# Reading the Interface Between a Nanobody and a 2Fe-2S Ferredoxin

Start with a glutamate. It sits in a loop of the target with prolines, an isoleucine and a leucine for neighbors, one negative charge in a largely greasy patch. Any binder landing here had to cover the grease and still live with the charge.

The target was a 2Fe-2S ferredoxin from Cyanobacteriota, a small electron-carrying protein, and the binder was a nanobody. Each verdict on binding in this talk came from a computed estimate of the interface, the structures were models too, and nothing was measured.

Target sequence: MPEIEGDRTNSDPQPPCILVCQYQSCLRNGAAEVLEAFEAAAVPGITVQASGCQGQCSIGPTVRITPEEIWYCRVKPTDVQLIVEQHLQGGKPVDALLNPRIHVRFYY

Starting nanobody: EVQLVESGGGLVQPGGSLRLSCAASGRTSSINAMAWFRQAPGQEREFVAGIIWKAGTTLYADSVRGRFTNSRDNSKNTLYLQMNSLRAEDTAVYYCAALNYAFESLLRSSRYYAYWGQGTLVTVSS

Computed backbone of the complex, before any changes:
């Protein structure tokens, strides 16, 4: 059997986490429903949490995925299924939702 | 629950080839990524090759790029590793691993994998 961290350390691997901002304008723009939609999707191995201010509420609802550090902006509840299917299960972030202040696009 | 069973290891001369198989069973619809890792005596476990199951996208460690090929058979829920141009440095126990999610940036790190096979020994020696 392969040796995994739990045998030789006191640390367990921390699961990836979807942080849905529930502060100020994120909440005003539907972030509660975004959070509920991610919770209902129930992707195994990924934790879904409410978060406070992450500095991006002016273009919220903000969804931050750790530890990958993919930040989505202006996320609607109807976007959640696409994020789950394309990104979380398919491996490709949803480019149209990326926060451009954080994920600078680079074209040549 | 997911079970992974590796096969295909053995003794081979330098320059030779082997093909490893990893058959997944159980809740295989929940698998969205799989990978091969290897561990030589006295070494830490290292990433060899990974695949995002749905898209078929493959990743390789630099040490094996061009020599090893990852592939999958969806109908058999089986991951393959074709190993060509084998070298003594490739001697290791090879492990198959699986994830319920497909974050490409995490595929190279063994700490995130939820399911592991028992390993299959590959020995490259004259």
């Amino acid at each position: 059997m392969p040796e995994i961290e739990g045998d030789r350390t006191n640390s367990d691997p921390q699961p990836p986490c979807i942080l849905v901002c529930q502060y100020q304008s994120c909440l005003r723009n539907g972030a509660a429903e975004v959070l509920e939609a991610f919770e209902a999707a129930a992707v195994p191995g990924i934790t879904v949490q409410a978060s406070g201010c992450q500095g991006q509420c002016s273009i919220g609802p903000t969804v931050r995925i750790t530890p990958e550090e993919i930040w989505y902006c202006r996320v609607k509840p109807t976007d959640v299924q696409l994020i789950v299917e394309q990104h979380l299960q398919g491996g490709k972030p949803v480019d149209a939702l990326l926060n451009p202040r954080i994920h600078v696009r680079f074209y040549y | 629950e997911v079970q992974l069973v590796e096969s295909g290891g053995g003794l081979v001369q330098p320059g030779g080839s082997l093909r490893l198989s990893c058959a997944a069973s159980g809740r295989t619809s929940s698998i969205n990524a799989m990978a091969w890792f290897r561990q030589a005596p006295g070494q830490e476990r290292e990433f060899v090759a990974g695949i995002i199951w749905k898209a078929g996208t493959t990743l390789y460690a630099d040490s094996v790029r061009g020599r090893f090929t990852n592939s999958r058979d969806n109908s058999k829920n089986t991951l393959y590793l074709q190993m060509n141009s084998l070298r003594a440095e490739d001697t290791a126990v090879y492990y198959c691993a699986a994830l319920n999610y497909a974050f490409e940036s995490l595929l190279r790190s063994s700490r995130y994998y939820a399911y592991w096979g028992q390993g299959t020994l590959v020995t490259v020696s004259s």

Residues are numbered sequentially along each chain. The glutamate is Glu68. Around it the target offered Pro13, Pro16, Pro44, Ile46, Ile65 and Pro67, plus a helix end running through His87, Leu88, Gln89 and Gly90.

The nanobody met this surface mostly with CDR3. Its Phe103 lay against Pro16, Ile46, Ile65, Glu68, His87 and Leu88. Its Tyr101 covered Pro16, Gly45 and Ile46, and its Ala102 paired backbone to backbone with the target's Leu88.

## Asn32His + Asn100Gln

The first design changed two asparagines. Asn32, in CDR1, rested on the target's Gln89; Asn100, in CDR3, rested on Pro44.

As long as both mutations were included, the binder was expected to outbind the starting design, so the pair became the working design. His32 still met Gln89 and Gln100 still met Pro44. Both new side chains are larger, which may have given fuller contact, though the two effects can't be separated.

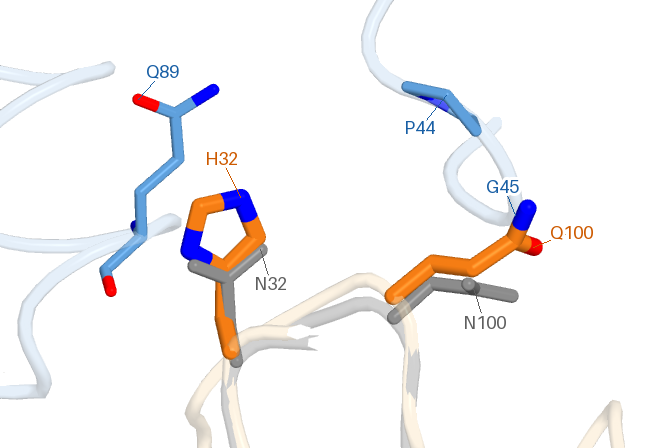
Asn32His and Asn100Gln near target residues Pro44, Gly45 and Gln89, with old side chains in gray, new ones in orange and the target in blue. The close-ups each come from a single predicted structure, whose polar contacts are dashed; the text follows the consensus of the predictions, so the two can differ.

## Ile52Asn

Ile52, in CDR2, only grazed the target's Gly90 and Gly91. This mutation swapped its greasy side chain for a polar one.

Carrying Ile52Asn, the binder was probably much weaker than the working design, which stayed as it was. The model did give Asn52 a hydrogen bond to the backbone of Gly90. That bond apparently didn't repay the loss of a greasy side chain.

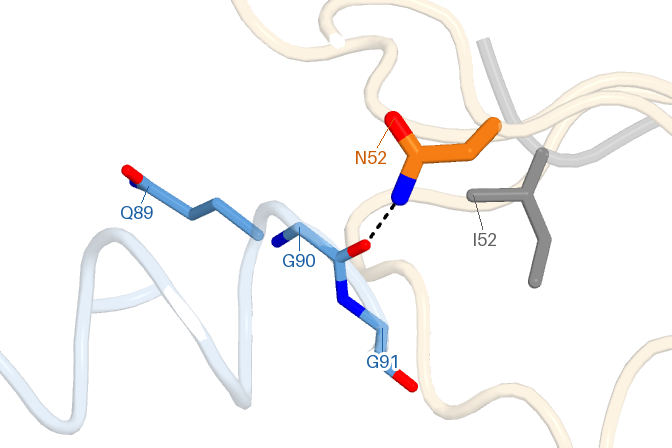
Ile52Asn beside target residues Gln89, Gly90 and Gly91.

## Ala102Gly

Ala102 sat mid-CDR3, its backbone hydrogen-bonded to the backbone of the target's Leu88 and its small side chain against Gln89 and Gly90. Glycine removed that side chain.

Predicted change in binding for Ala102Gly: a large decrease. The mutation was dropped. The model no longer settled on a trustworthy placement, so there were no new contacts to read. Glycine makes a chain more flexible, which may have loosened this stretch.

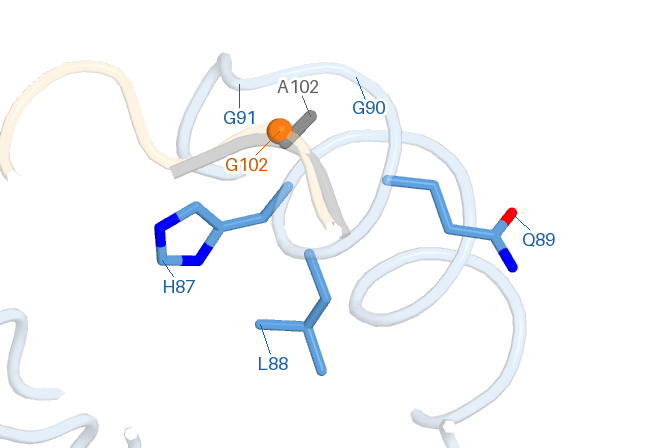
Ala102Gly, with target residues His87, Leu88, Gln89, Gly90 and Gly91.

## Ala55Gly + Ala102Gly

Here Ala102Gly returned with a partner. Ala55, in CDR2, made only slight contact with the target's Gly90, while Ala102 held the same contacts as before.

In terms of binding the target, the pair presumably made the binder far inferior to the working design, which was kept. Again no reliable pose emerged. Ala102Gly alone had already been predicted to do this much harm, so the design says little about Ala55Gly.

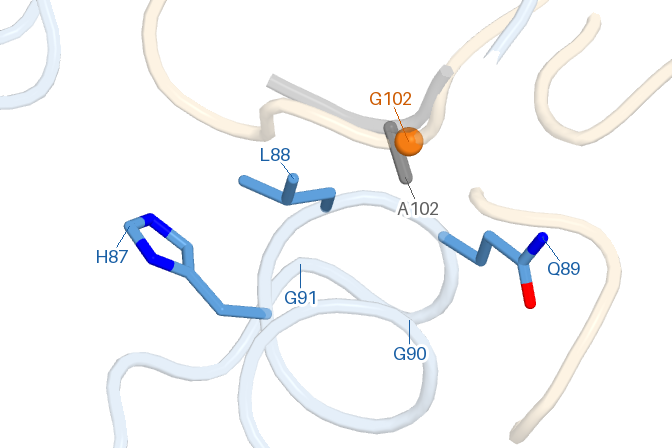
Ala102Gly from the double mutant, with target residues His87, Leu88, Gln89, Gly90 and Gly91.

## Tyr101Trp + Glu104Gln

Tyr101 covered the target's Pro16, Gly45 and Ile46. Glu104, also in CDR3, had no steady contact.

With these two mutations introduced, what we saw was tighter predicted binding, and both were carried forward. Trp101 kept all three of Tyr101's partners, Gln104 brushed Glu68 and Gly91, and Ala102 let go of Gly90. A broader aromatic surface or one less negative charge near Glu68 could have helped; the design doesn't say which.

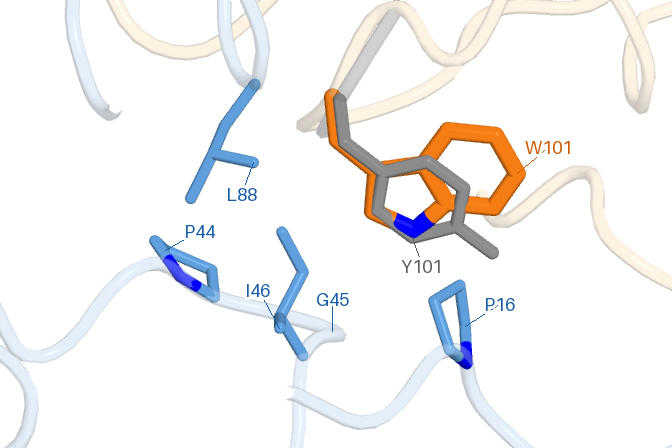
Tyr101Trp over target residues Pro16, Pro44, Gly45, Ile46 and Leu88.

## Gln100Arg + Ala102Ser

Gln100 rested on the target's Pro44, and Ala102 held Leu88 through its backbone while touching Gln89. Arginine brought length and charge to the first position, serine a hydroxyl to the second.

According to the prediction, the pair made the binder much worse at holding the target, and the working design stood. Neither new side chain could be placed with confidence. Added polarity at a snug position may have hurt, but the blame can't be divided.

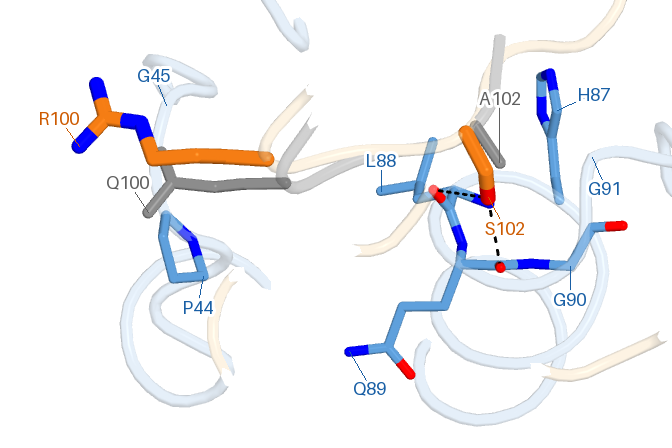
Gln100Arg and Ala102Ser, with target residues Pro44, Gly45, His87, Leu88, Gln89, Gly90 and Gly91.

## Ser105Asp + Tyr112Ala

Ser105 hydrogen-bonded to the target's Glu68. Tyr112, near the end of CDR3, lay on Pro13 and Pro16. The design put an acid at the first position and a bare methyl at the second.

As long as these mutations were included, the binder was expected to underperform the working design by a wide margin, and neither was kept. The modelled interface was too uncertain to read. Aspartate would set negative charge against negative charge at Glu68, one likely problem, with the lost ring another.

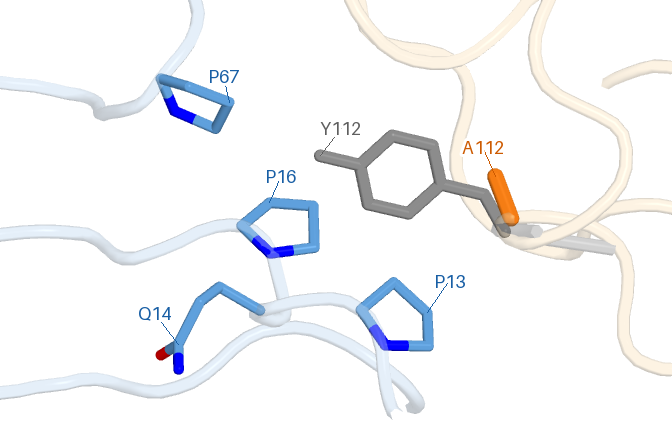
Tyr112Ala laid onto the earlier design's pose, near target residues Pro13, Gln14, Pro16 and Pro67.

## Phe103Ser + Tyr112Leu

Phe103 was the broadest contact in the interface, touching the target's Pro16, Ile46, Ile65, Glu68, His87 and Leu88. Tyr112 still lay on Pro13 and Pro16.

Carrying this pair, the binder was probably far weaker than the working design, which went on unchanged. No dependable pose came back. Serine is small and polar, a poor filler for a greasy pocket, though Tyr112Leu may have contributed.

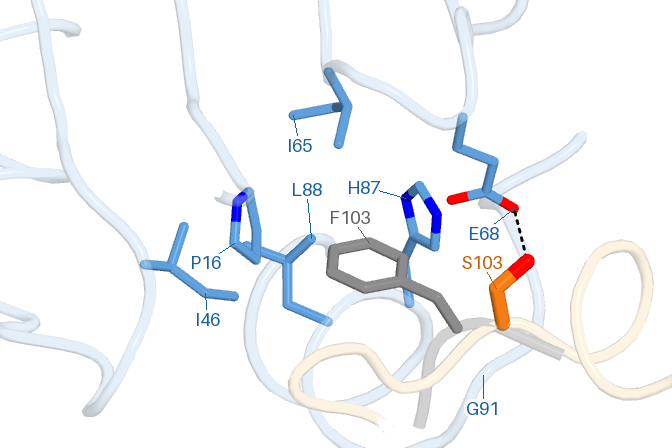
Phe103Ser, with target residues Pro16, Ile46, Ile65, Glu68, His87, Leu88 and Gly91.

## Tyr113Met

Tyr113 had no steady contact with the target, so this mutation tested a residue behind the interface.

Predicted change in binding for Tyr113Met: a decrease, a plain one rather than a collapse. Tyr113 stayed. Met113 touched nothing on the target either, and Ala102 even regained Gly90. The contacts don't explain the result.

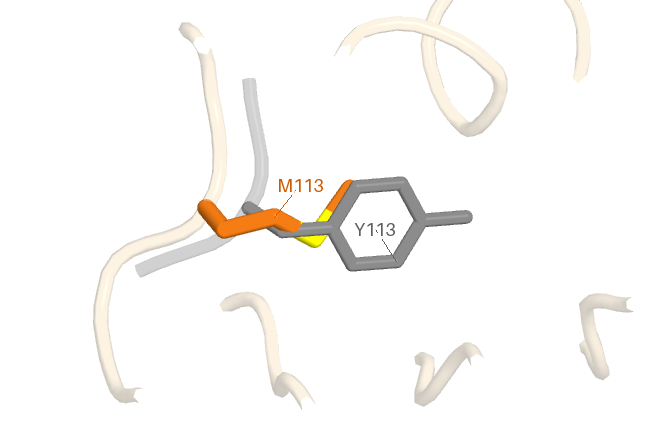
Tyr113Met, with no target residue close enough to be drawn.

## Ala102Val + Tyr112Arg

Ala102 still paired with the backbone of the target's Leu88 and touched Gln89; Tyr112 covered Pro13 and Pro16. Valine added bulk at one, arginine a charge at the other.

In terms of binding the target, the pair presumably left the binder far inferior to the working design, and it was set aside. The model offered no pose worth trusting. Valine's bulk may have crowded a tight spot, but arginine's share is unknown.

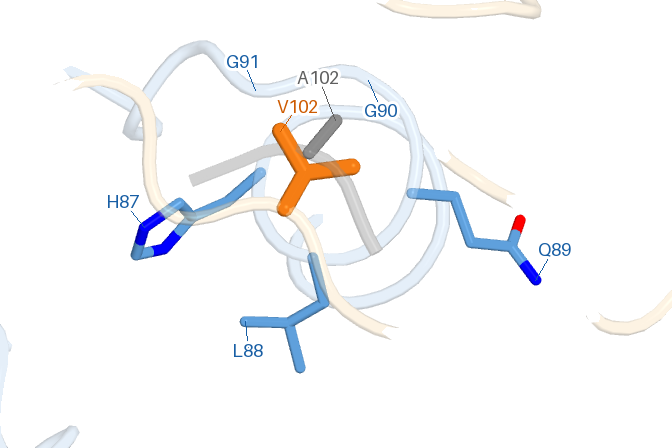
Ala102Val, with target residues His87, Leu88, Gln89, Gly90 and Gly91.

## Gln100Leu + Phe103Thr

Gln100 rested on the target's Pro44, and Phe103 kept its six partners, from Pro16 to Leu88.

With both mutations introduced, what we saw was much looser predicted binding, so the working design held. The new contacts couldn't be read reliably. Threonine, like serine, is small and carries a hydroxyl, which suits this greasy pocket poorly; Gln100Leu can't be judged from the pair.

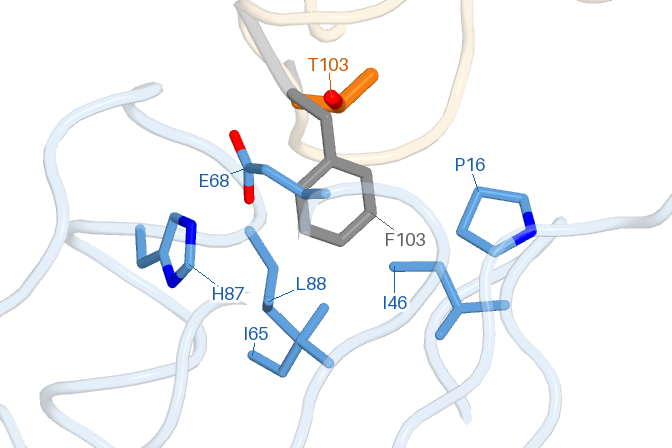
Phe103Thr laid onto the earlier design's pose, near target residues Pro16, Ile46, Ile65, Glu68, His87 and Leu88.

## Ile52Asn, with Trp101 in place

This mutation had been seen before, but the working design had changed. Ile52 now lay squarely against the target's Gly90.

According to the prediction, Ile52Asn made the binder much worse at holding the target, and isoleucine stayed. Asn52 again hydrogen-bonded to the backbone of Gly90. As before, the polar contact seemed a poor trade for the greasy one.

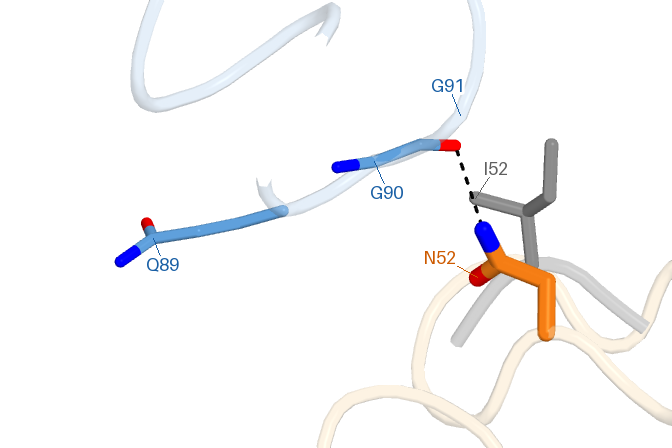
Ile52Asn in the later design, beside target residues Gln89, Gly90 and Gly91.

## Phe103Leu

Back to Phe103 and its six partners, this time alone, and with a side chain that was smaller but still greasy.

As long as Phe103Leu was included, the binder was expected to outbind the working design, and it took that place. Leu103 gave up Ile46 but kept the other five. Nearby, Trp101 gained a hydrogen bond to the backbone of Gly45, Ala102 a backbone pairing with Gly91, and Leu106 a contact with Pro16. Perhaps the slimmer side chain let the loop settle closer.

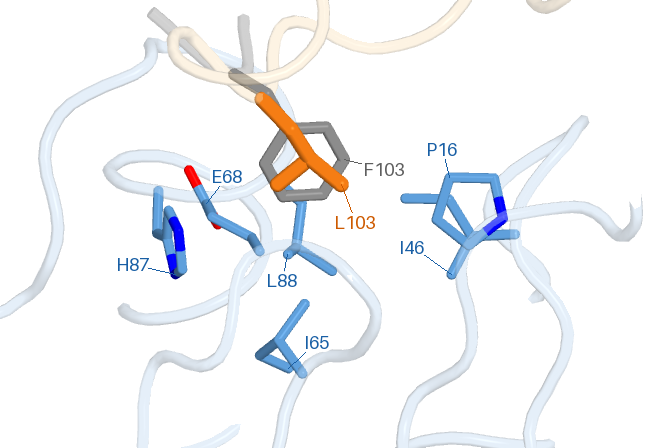
Phe103Leu among target residues Pro16, Ile46, Ile65, Glu68, His87 and Leu88.

## Tyr113Leu

Tyr113, still without steady contact to the target, was changed to leucine.

Carrying Tyr113Leu, the binder was probably far weaker than the working design, so tyrosine remained. Leu113 made no steady contact either. Tyr112 picked up the target's Pro67, while Trp101 lost its bond to the backbone of Gly45. That loss may be part of the story, but the contacts don't account for so large a drop.

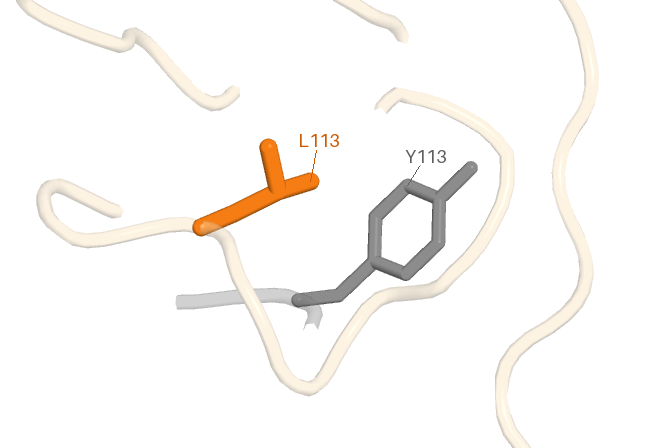
Tyr113Leu, with no target residue close enough to be drawn.

## Tyr112Trp + Tyr115Trp

Tyr112 lay on the target's Pro13 and Pro16. Tyr115 had no steady contact.

Predicted change in binding for the pair: essentially none. The working design was left alone. Trp112 shifted to Pro15, Pro16 and Pro67, and Trp115 stayed clear of the target. One aromatic ring on prolines was probably much like another.

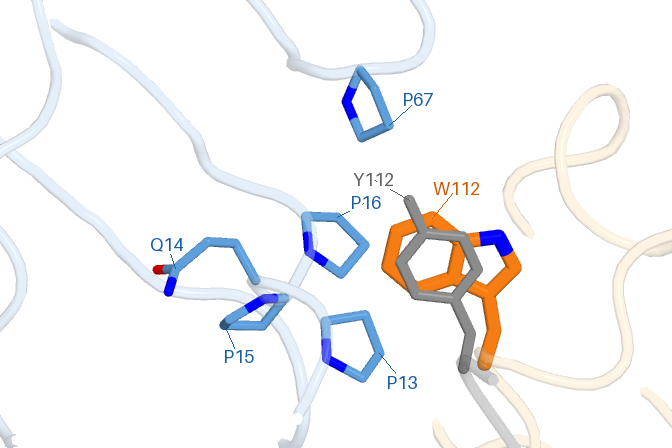
Tyr112Trp near target residues Pro13, Gln14, Pro15, Pro16 and Pro67.

## Trp101Gln

Trp101 covered the target's Pro16, Gly45 and Ile46 and hydrogen-bonded to the backbone of Gly45. Glutamine kept some polarity but lost the rings.

In terms of binding the target, Trp101Gln presumably made the binder far inferior to the working design, and tryptophan stayed. Gln101 kept Ile46 and bonded to the backbone of Pro44. Elsewhere, Ile52 lost Gly90, Ala102 its pairing with Gly91, and Ser105 its bond to Glu68, though Ala102 touched Gly90 again. Losing the broad aromatic surface probably cost the most.

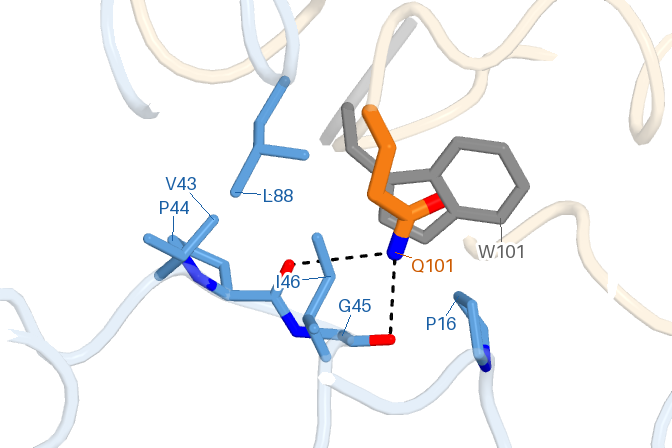
Trp101Gln, with target residues Pro16, Val43, Pro44, Gly45, Ile46 and Leu88.

## Ala102Gly, with Leu103 in place

By now Ala102 paired through its backbone with both Leu88 and Gly91 of the target, and rested on Gln89.

With Ala102Gly introduced, what we saw was once more much looser predicted binding, and alanine was retained. No firm pose appeared. Glycine's extra flexibility remains a reasonable suspect.

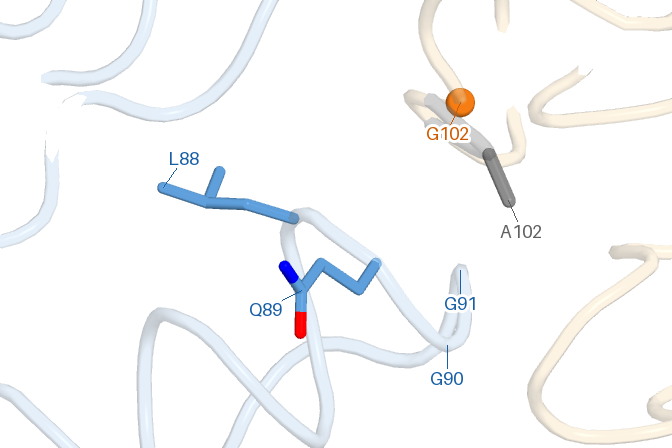
Ala102Gly in the later design, with target residues Leu88, Gln89, Gly90 and Gly91.

## Ala102Pro + Ala114Pro

Ala102 held the same contacts, and Ala114 had no steady one. Both became proline.

According to the prediction, the pair made the binder much worse at holding the target, and neither mutation was kept. Neither proline could be placed with confidence. Proline stiffens the chain and lacks a backbone N-H, a likely handicap where the backbone itself does the bonding, but Ala114Pro may share the blame.

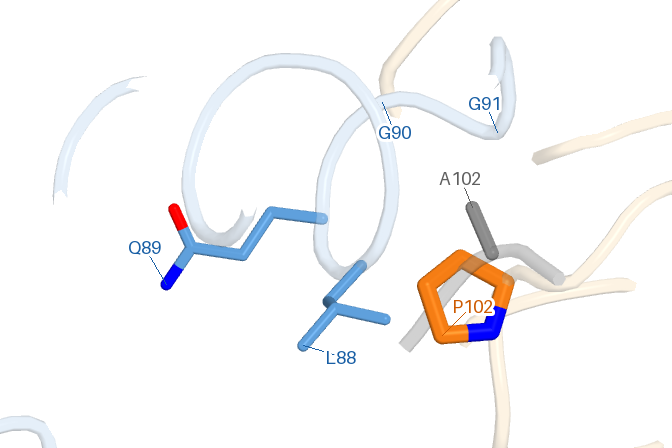
Ala102Pro, with target residues Leu88, Gln89, Gly90 and Gly91.

## The best design

The best design overall was the one reached with Phe103Leu. It carried Asn32His, Asn100Gln, Tyr101Trp, Phe103Leu and Glu104Gln, and was predicted to bind far better than the start. Whether it binds in reality is unknown.

Final nanobody: EVQLVESGGGLVQPGGSLRLSCAASGRTSSIHAMAWFRQAPGQEREFVAGIIWKAGTTLYADSVRGRFTNSRDNSKNTLYLQMNSLRAEDTAVYYCAALQWALQSLLRSSRYYAYWGQGTLVTVSS

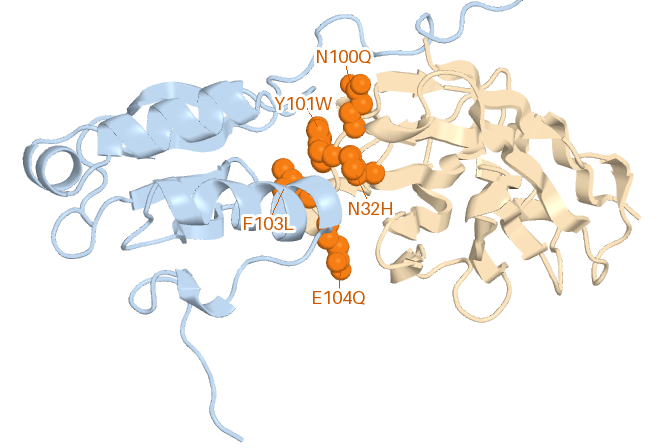
The whole final complex, with the target in pale blue, the binder in pale orange and the side chains that differ from the start as orange spheres.

## What this target wants from a binder

The predictions favor a CDR3 that is greasy in the middle and aromatic beside it. Position 103 wants a greasy side chain against Pro16, Ile65, His87 and Leu88: leucine was favored over phenylalanine, while serine and threonine fared badly, each alongside another mutation. Position 101 wants a broad aromatic over Pro16, Gly45 and Ile46. Tryptophan came in with Glu104Gln, but its replacement by glutamine, alone, was predicted to be very costly.

Position 102 wants alanine. Glycine failed on its own, and serine, valine and proline failed in pairs. Position 52 wants to stay greasy against Gly90, since asparagine was predicted to do badly both times despite its hydrogen bond.

The evidence is softer elsewhere. At 112, an aromatic on the prolines looks safest: tryptophan held level, while alanine, leucine and arginine all sat in failing pairs. At 105, serine suits Glu68, and an added acid there is best avoided. Histidine at 32 and glutamine at 100 were favored only together.

Finally, the predictions favor leaving Tyr113 alone. It doesn't steadily touch the target, yet both replacements were expected to weaken binding, for reasons the contacts don't show.